Varying a nanobody against an ASCH domain protein

The target is an ASCH domain-containing protein from Oscillatoriophycideae.

Target sequence: MPNNILLLSIKPEYADKILAGKKTVELRRVRTRLEAGDLVLVYVTSPQQILVASLEVERVITENLPQKKKYFWEQVKDKAGITDQDFKQYYQGASLGVAIFFSSINIFDKPIELTTLKKKITDNKSSSKLSLYYRL

Starting nanobody, numbered sequentially along the chain: DVQLVESGGGLVQAGGSLRLSCAASGFTFSSHNMYWGRQAPGKGREWVSGISDGGDHTAYASSVKGRFTISRDNAKNTLYLQMNNLKPEDTALYYCAKAYISSSSLDFYWGQGTQVTVSS

Computed backbone of the complex, before any changes:
Amino acid sequence: MPNNILLLSIKPEYADKILAGKKTVELRRVRTRLEAGDLVLVYVTSPQQILVASLEVERVITENLPQKKKYFWEQVKDKAGITDQDFKQYYQGASLGVAIFFSSINIFDKPIELTTLKKKITDNKSSSKLSLYYRL
Amino acid sequence: DVQLVESGGGLVQAGGSLRLSCAASGFTFSSHNMYWGRQAPGKGREWVSGISDGGDHTAYASSVKGRFTISRDNAKNTLYLQMNNLKPEDTALYYCAKAYISSSSLDFYWGQGTQVTVSS
């Protein structure tokens, strides 16, 4: 049973990269409580908030920027699904780099609305059932 | 018109191997990531594996990792799934798929499927 579940909104092209193995890490500029064994639920961004996949967290790293920016990039560059230029732009002026690495991918066959999923998780205590649902 | 035509399914004993093929037409195959999914009797469809447009990245469901290998031949517009050490729980209708992406959605075009039956 995961301790934390993150709801993550991404653009459709990045979701496609995750499903094809091109992207196995998610980059953030803010701290997260995620740890190994936790779950990330992936939504396609506006105007639809449709759950398409869940990802199991392998590990999380955090680096202080700009001091460790080059070191941080070297750890994620082959896994983040972005260019060096996009990385530099995303972290322009940032004080923190956070990378969430994924070990497993489970894709929903049928998209579900965010509100429906939140209710199912809350009402059913359904981390294990959610995992089973994703394999369907 | 996009067409995805799966073949290579059949009946095989547990521990055996099969190689699935998916012939693609109606789009630029080499420009698209491609996927395999499966649907077991009485269950919903699940993602099995994905491969990047160039074939240099792959991903697998944990239930098949180490046993299944996705590959593609862009010159032949064909996607493959090599399935080794098959188990009864691998029994399913297997589909290949391509994504199509709009500003607001990620959707999939699925083939008709090829049946894989693994006997114990």

Every structure and outcome here comes from computing and comparing predicted complexes, with nothing measured.

Q: What does H57Q+S105W, in the nanobody's CDR2 and CDR3 loops, do?

A: Predicted affinity falls, so the starting design remains the reference, the best so far. There, binder H57 rests against target G21 and K22, while S105 grazes target P12, V44 and Q48. The mutant cannot be placed reliably, so neither replacement can be singled out.

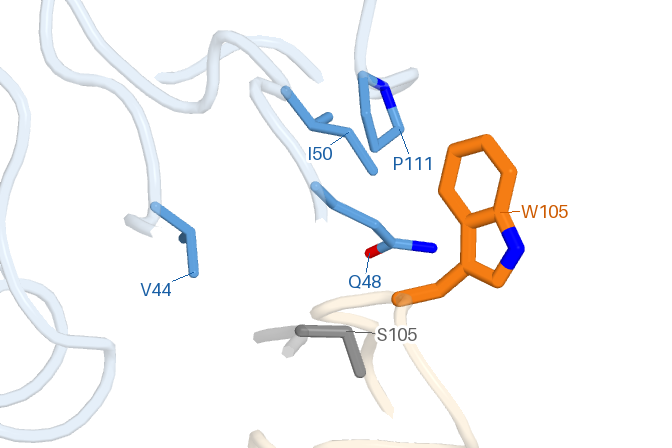
S105W overlaid on the reference pose near target V44, Q48 and I50, with the old side chain gray, the new one orange and target residues blue. Each close-up shows one of several predicted models, with close polar atoms joined by dashes; the description keeps to bonds found in a majority of the models.

Q: How does I51V+I101V+S105F+F108Y, mostly in CDR3, fare?

A: It lowers predicted affinity. In the reference, binder I101 lies against target P12 and D16, and binder F108 against target L19. Shortening one and adding a hydroxyl to the other may disturb that packing, but there is no dependable pose to check.

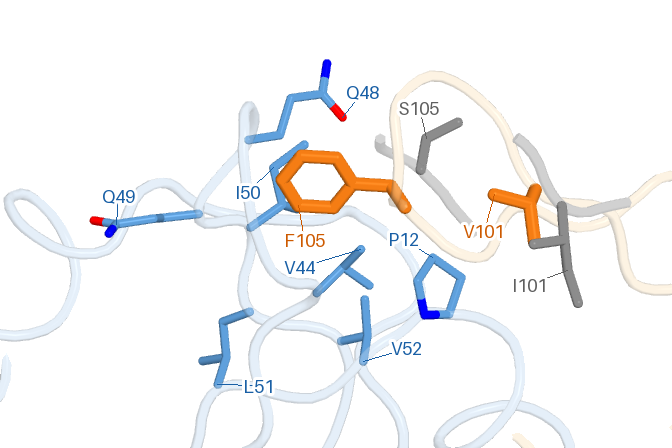
S105F and I101V overlaid on the reference pose near target P12, V44 and Q48.

Q: What about I51F+L106I, in CDR2 and CDR3?

A: Predicted affinity drops. Binder I51 only brushes target A20, and L106 lightly touches a patch including target P12, L19 and V44. Both replacements stay hydrophobic, yet the binding mode becomes uncertain, which such faint contacts do not explain.

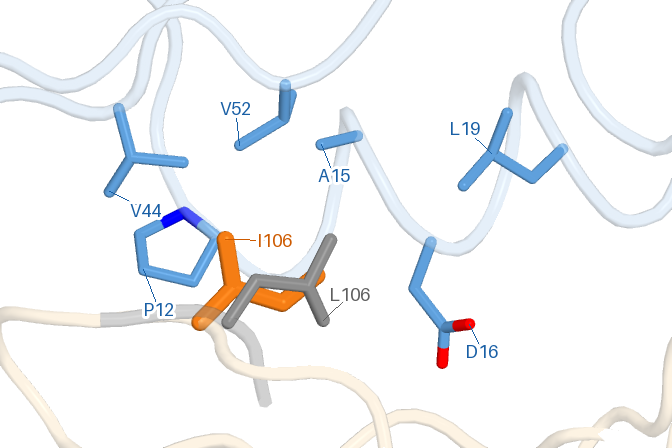
L106I beside target P12, D16, L19 and V44.

Q: What happens with H57G+S103P, in the same two loops?

A: Predicted affinity is about unchanged, and the reference stays. Glycine gives up the histidine's packing against target G21 and K22, while proline, like serine, skims target P12. Binder S52 gains a backbone hydrogen bond with target A20, and the salt bridge to target K22 passes from binder D53 to D56. Gains and losses may cancel.

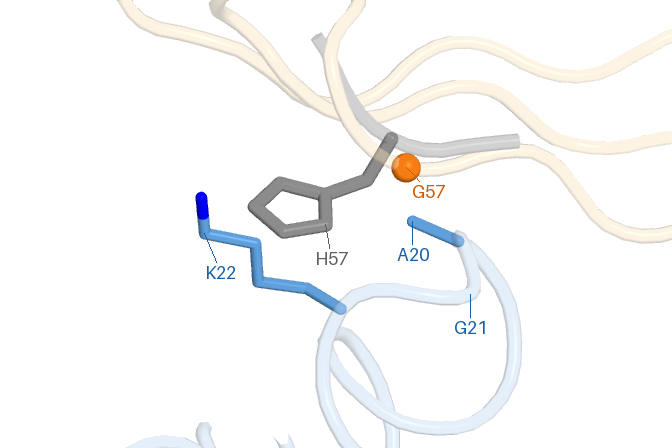
H57G beside target A20, G21 and K22.

Q: Does I51W+S104G, in CDR2 and CDR3, make a difference?

A: Predicted affinity falls steeply, and no reliable pose emerges. Binder I51 and S104 make only glancing contact in the reference, the latter along target V44 to Q48. Tryptophan might crowd the base of CDR2, and glycine might loosen CDR3.

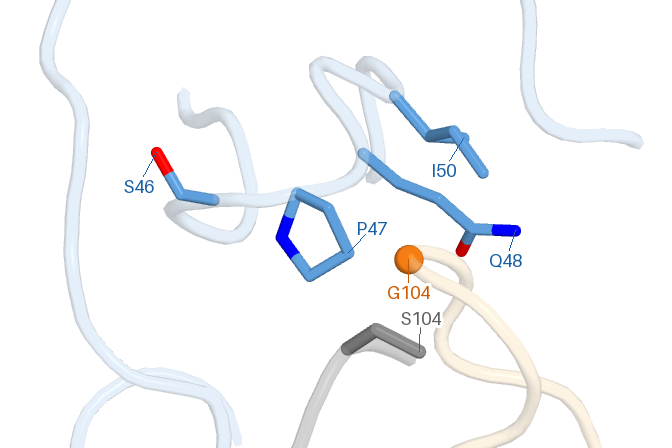
S104G overlaid on the reference pose near target S46, P47 and Q48.

Q: What comes of S52A+Y100R, also in CDR2 and CDR3?

A: Predicted affinity rises, and this mutant becomes the reference. Binder A52 sits against target K22 as serine did, and binder position 100 has no lasting target contact before or after. A methyl group may suit the lysine's hydrocarbon stem, but the contacts do not reveal which replacement helps.

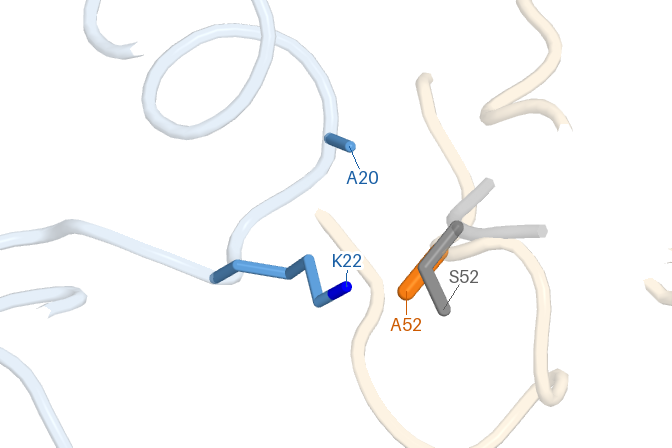
S52A beside target A20 and K22.

Q: How does T58F+I101Q+S104I+S105M, largely a CDR3 change, compare?

A: Predicted affinity declines. Binder M105 gains packing against target Q48, but Q101 loses the isoleucine's hold on target P12 and D16, and F58 and I104 remain peripheral. Binder N33 and F108 also stop packing against target D16 and L19, respectively. A polar amide may be a poor partner for the target's proline ring.

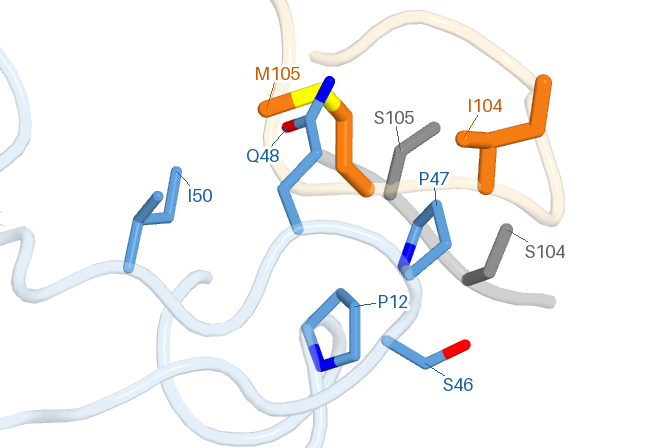
S104I and S105M near target S46, P47 and Q48, with the old binder overlaid on the new pose.

Q: What does I51F+H57T, entirely within CDR2, do?

A: It brings predicted affinity down. Binder F51 still only grazes target A20, and T57 loses the histidine's contacts with target G21 and K22. The nanobody shifts, and its Y35 gives up hydrogen bonds to target D16 while reaching target I107. New hydrogen bonds from framework R45 and W47 apparently do not compensate.

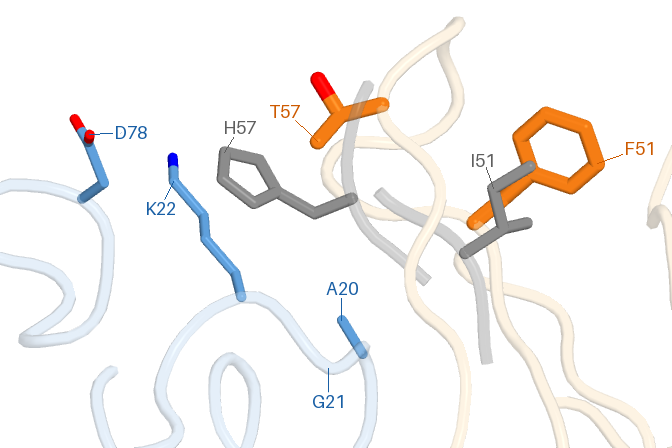
H57T and I51F with target A20, G21 and K22.

Q: And G50Y+L106M, in CDR2 and CDR3?

A: The fall in predicted affinity is large. Binder G50 lies close to target L19 and A20, where an aromatic ring may not fit. Methionine is a milder change at the lightly engaged binder position 106, but without a trustworthy pose the effects cannot be separated.

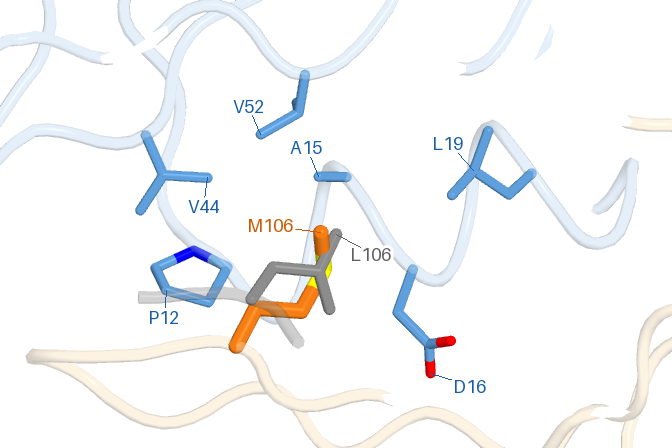
L106M overlaid on the reference pose near target P12, D16 and L19.

Q: Where does I51T+F108R, in CDR2 and CDR3, lead?

A: Predicted affinity drops sharply, with no settled placement. In the reference, binder F108 meets target L19, a nonpolar pairing that charged arginine would probably serve poorly. Threonine also adds polarity at binder position 51, which may support the fold.

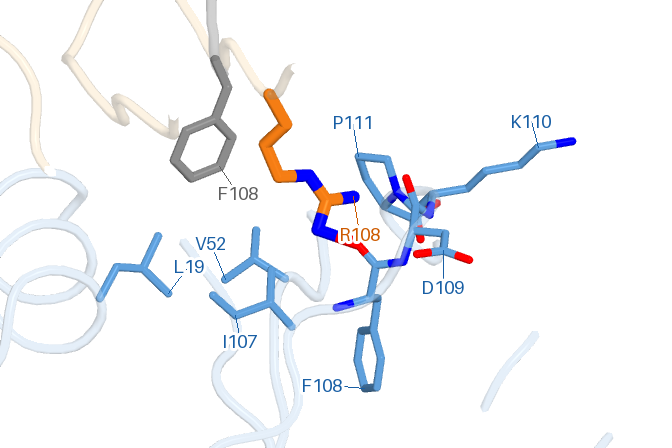
Binder F108R near target L19, V52, I107 and P111.

Q: What is the effect of D53I+S105E, in CDR2 and CDR3?

A: Predicted affinity falls a long way. Isoleucine cannot keep the salt bridge from binder D53 to target K22, and glutamate brings charge near the nonpolar target P12 and V44. Either could hurt, though the mutant's own contacts are unresolved.

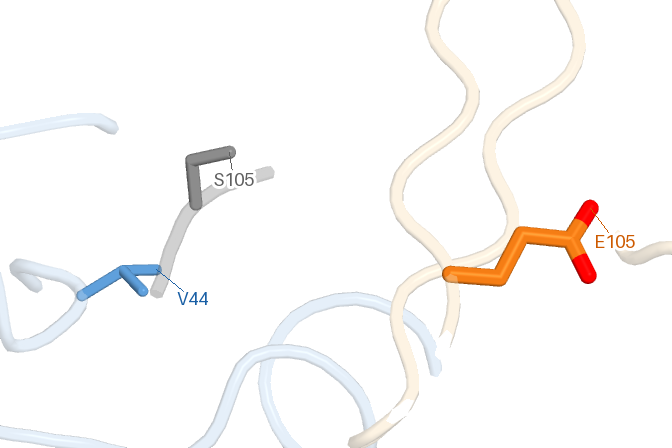
S105E overlaid on the reference pose near target V44.

Q: How does the CDR2 pair G50L+A52Y turn out?

A: Predicted affinity is much lower, and the complex is poorly defined. Binder G50 and A52 are tiny residues facing target L19, A20 and K22, where a helix ends in a loop. Enlarging both plausibly holds the nanobody off that surface.

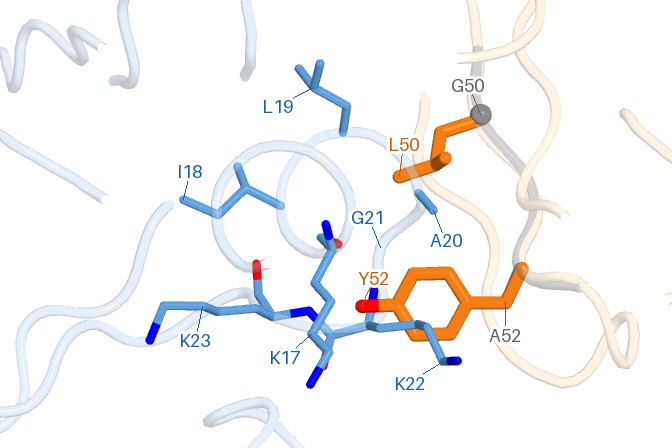
A52Y and G50L overlaid on the reference pose near target L19, A20 and K22.

Q: What follows from A52G+I101L+S105G+L106Y, spanning CDR2 and CDR3?

A: Predicted affinity falls, despite new contacts. Binder G52 makes a backbone hydrogen bond with target A20, L101 packs against target P12, V44 and Q48, and G105 stays marginal. Binder Y106 hydrogen bonds to target D16 and leans on target L19 and V52. However, binder N33 loses its grip on D16, and binder Y35 its bond to that residue's backbone, so the new tyrosine may just displace existing partners.

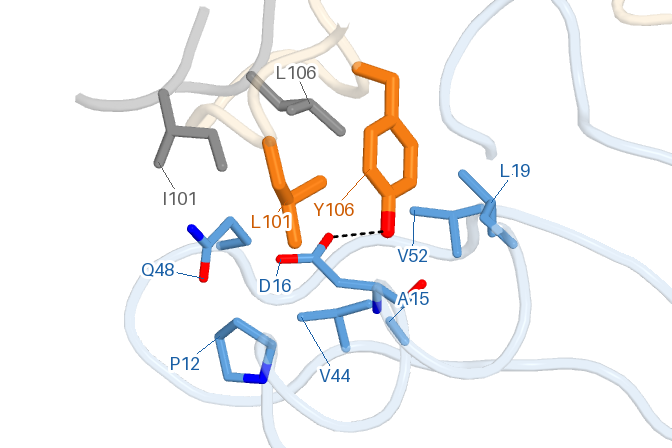
L106Y and I101L near target P12, D16 and L19, with the old binder overlaid on the new pose.

Q: What about I51V+A52L+S105A+F108Y, across the same loops?

A: Predicted affinity plunges, leaving no credible pose. Leucine may be too large where binder A52 meets target K22, and tyrosine adds a hydroxyl to the ring facing target L19. With two lightly touching positions also replaced, the cause stays open.

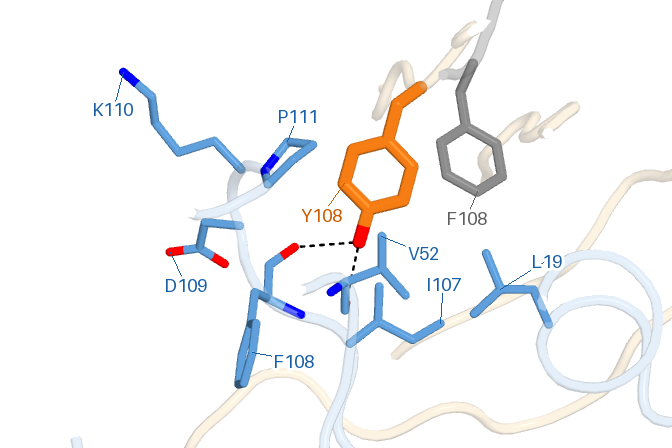
Binder F108Y near target L19, V52 and I107.

Q: How does Y35N+A52L, in CDR1 and CDR2, fare?

A: It cuts predicted affinity severely. Binder Y35 hydrogen bonds to the side chain and backbone of target D16 and covers target L19 and A20. Asparagine probably lacks the reach to do both, and leucine may crowd target K22, although the mutant's placement is too uncertain to tell.

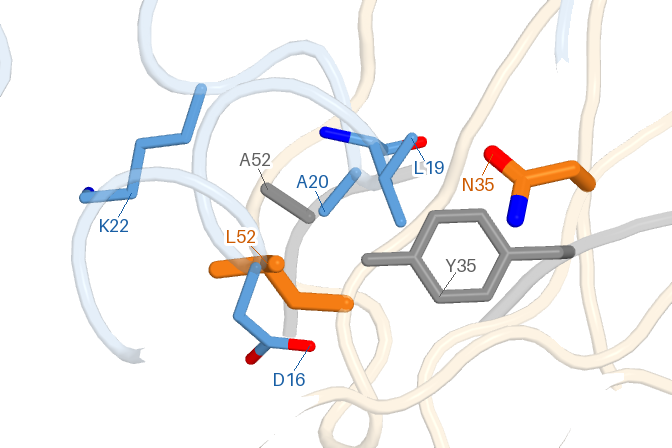
Y35N and A52L with target D16, L19, A20 and K22.

Q: What does H32Y+H57G+A59L+A99L, touching all three CDRs, do?

A: It raises predicted affinity and becomes the reference. Where binder A59 only brushed target L19, A20, G21 and I105, leucine packs against them, plausibly filling a largely nonpolar gap. Binder G57 and L99 touch lightly, and Y32 has no steady target partner. The pose shifts: binder Y35 trades its bonds to target D16 for one to the backbone of target L19 and meets target I107, while binder D56 settles against target K22. Position 59 is a tempting explanation, but no mutant isolates it.

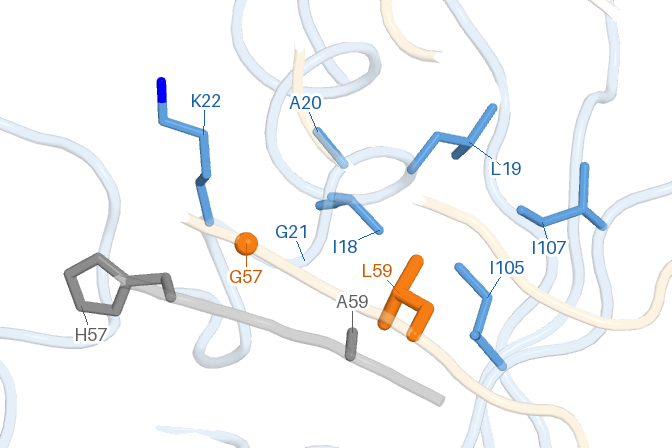
A59L and H57G near target L19, A20, G21 and I105.

Q: What happens with N33V+S104F, in CDR1 and CDR3?

A: Predicted affinity falls heavily, and the pose is no longer dependable. Binder N33 hydrogen bonds to target D16 and rests on target A20, and valine's side chain cannot supply that bond. Phenylalanine also adds bulk where binder S104 skims target Q48, so both may contribute.

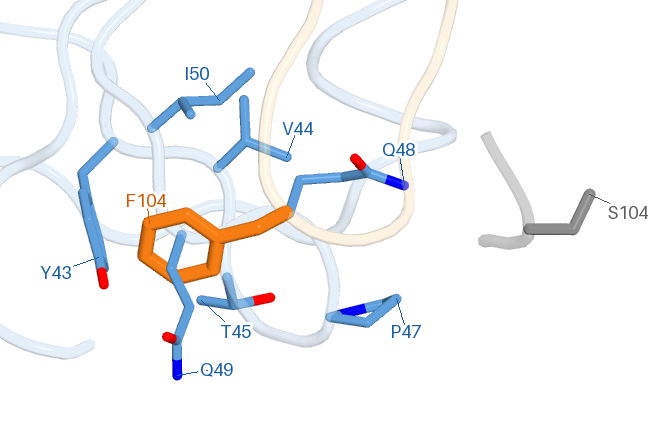
S104F overlaid on the reference pose near target V44, P47 and Q48.

Q: How does L59I+L99I, in CDR2 and CDR3, compare?

A: Predicted affinity rises, and both replacements are kept. Binder I59 still packs against target L19 and I105, though no longer against A20 and G21, while I99 adds a light touch on target I107. Binder F108 moves its packing from target D109 to V52, a more natural partner for an aromatic ring. Branching nearer the backbone may refine the hydrophobic fit, through either replacement or both.

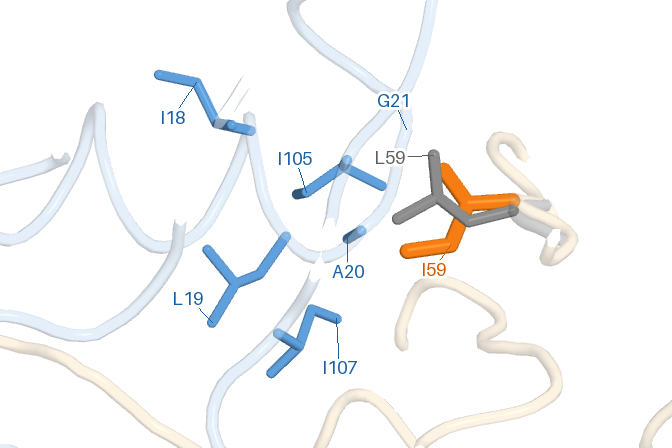
L59I near target L19, I105 and I107.

That mutant is the best overall, with predicted affinity far above the start and a confidently modelled interface. It carries H32Y+S52A+H57G+A59I+A99I+Y100R.

Final sequence: DVQLVESGGGLVQAGGSLRLSCAASGFTFSSYNMYWGRQAPGKGREWVSGIADGGDGTIYASSVKGRFTISRDNAKNTLYLQMNNLKPEDTALYYCAKIRISSSSLDFYWGQGTQVTVSS

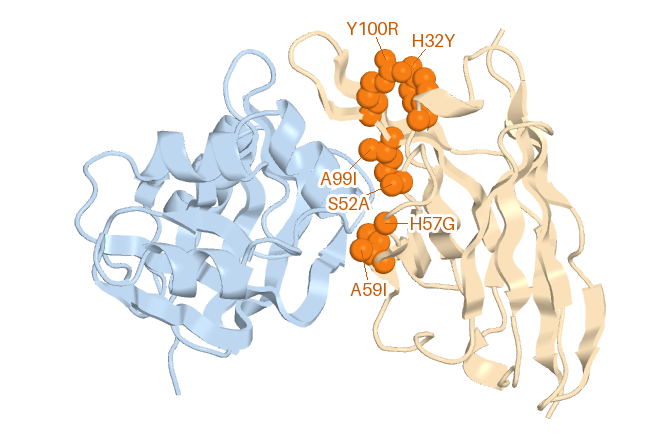
The whole final complex, with the target pale blue, the binder pale orange and side chains that differ from the start as orange spheres.

For this target, the predictions favor broad hydrophobic coverage. Binder Y35, framework W47 and a branched aliphatic residue at 59 together cover target L19, I105 and I107. In CDR3, nonpolar I101, L106 and F108 share target P12, V44, I50, V52 and P111.

They also favor polar partners for the target's charges: binder N33 for target D16, an acidic CDR2 residue (finally D56) for target K22, and framework R45 for target D109. The CDR3 backbone adds hydrogen bonds to target D16 and Q48. Small residues appear to suit binder positions 50 and 52, while histidine at 57 is dispensable.

The predictions disfavor bulk at binder positions 50 and 52, more polar side chains at 101 and 108, and removal of the hydrogen bonding groups at 33 and 35. Every mutant altering binder I51, S104, S105 or L106 also has lower predicted affinity, so a light contact is not necessarily an opening. Since all these replacements come in combinations, each position's preference remains an inference.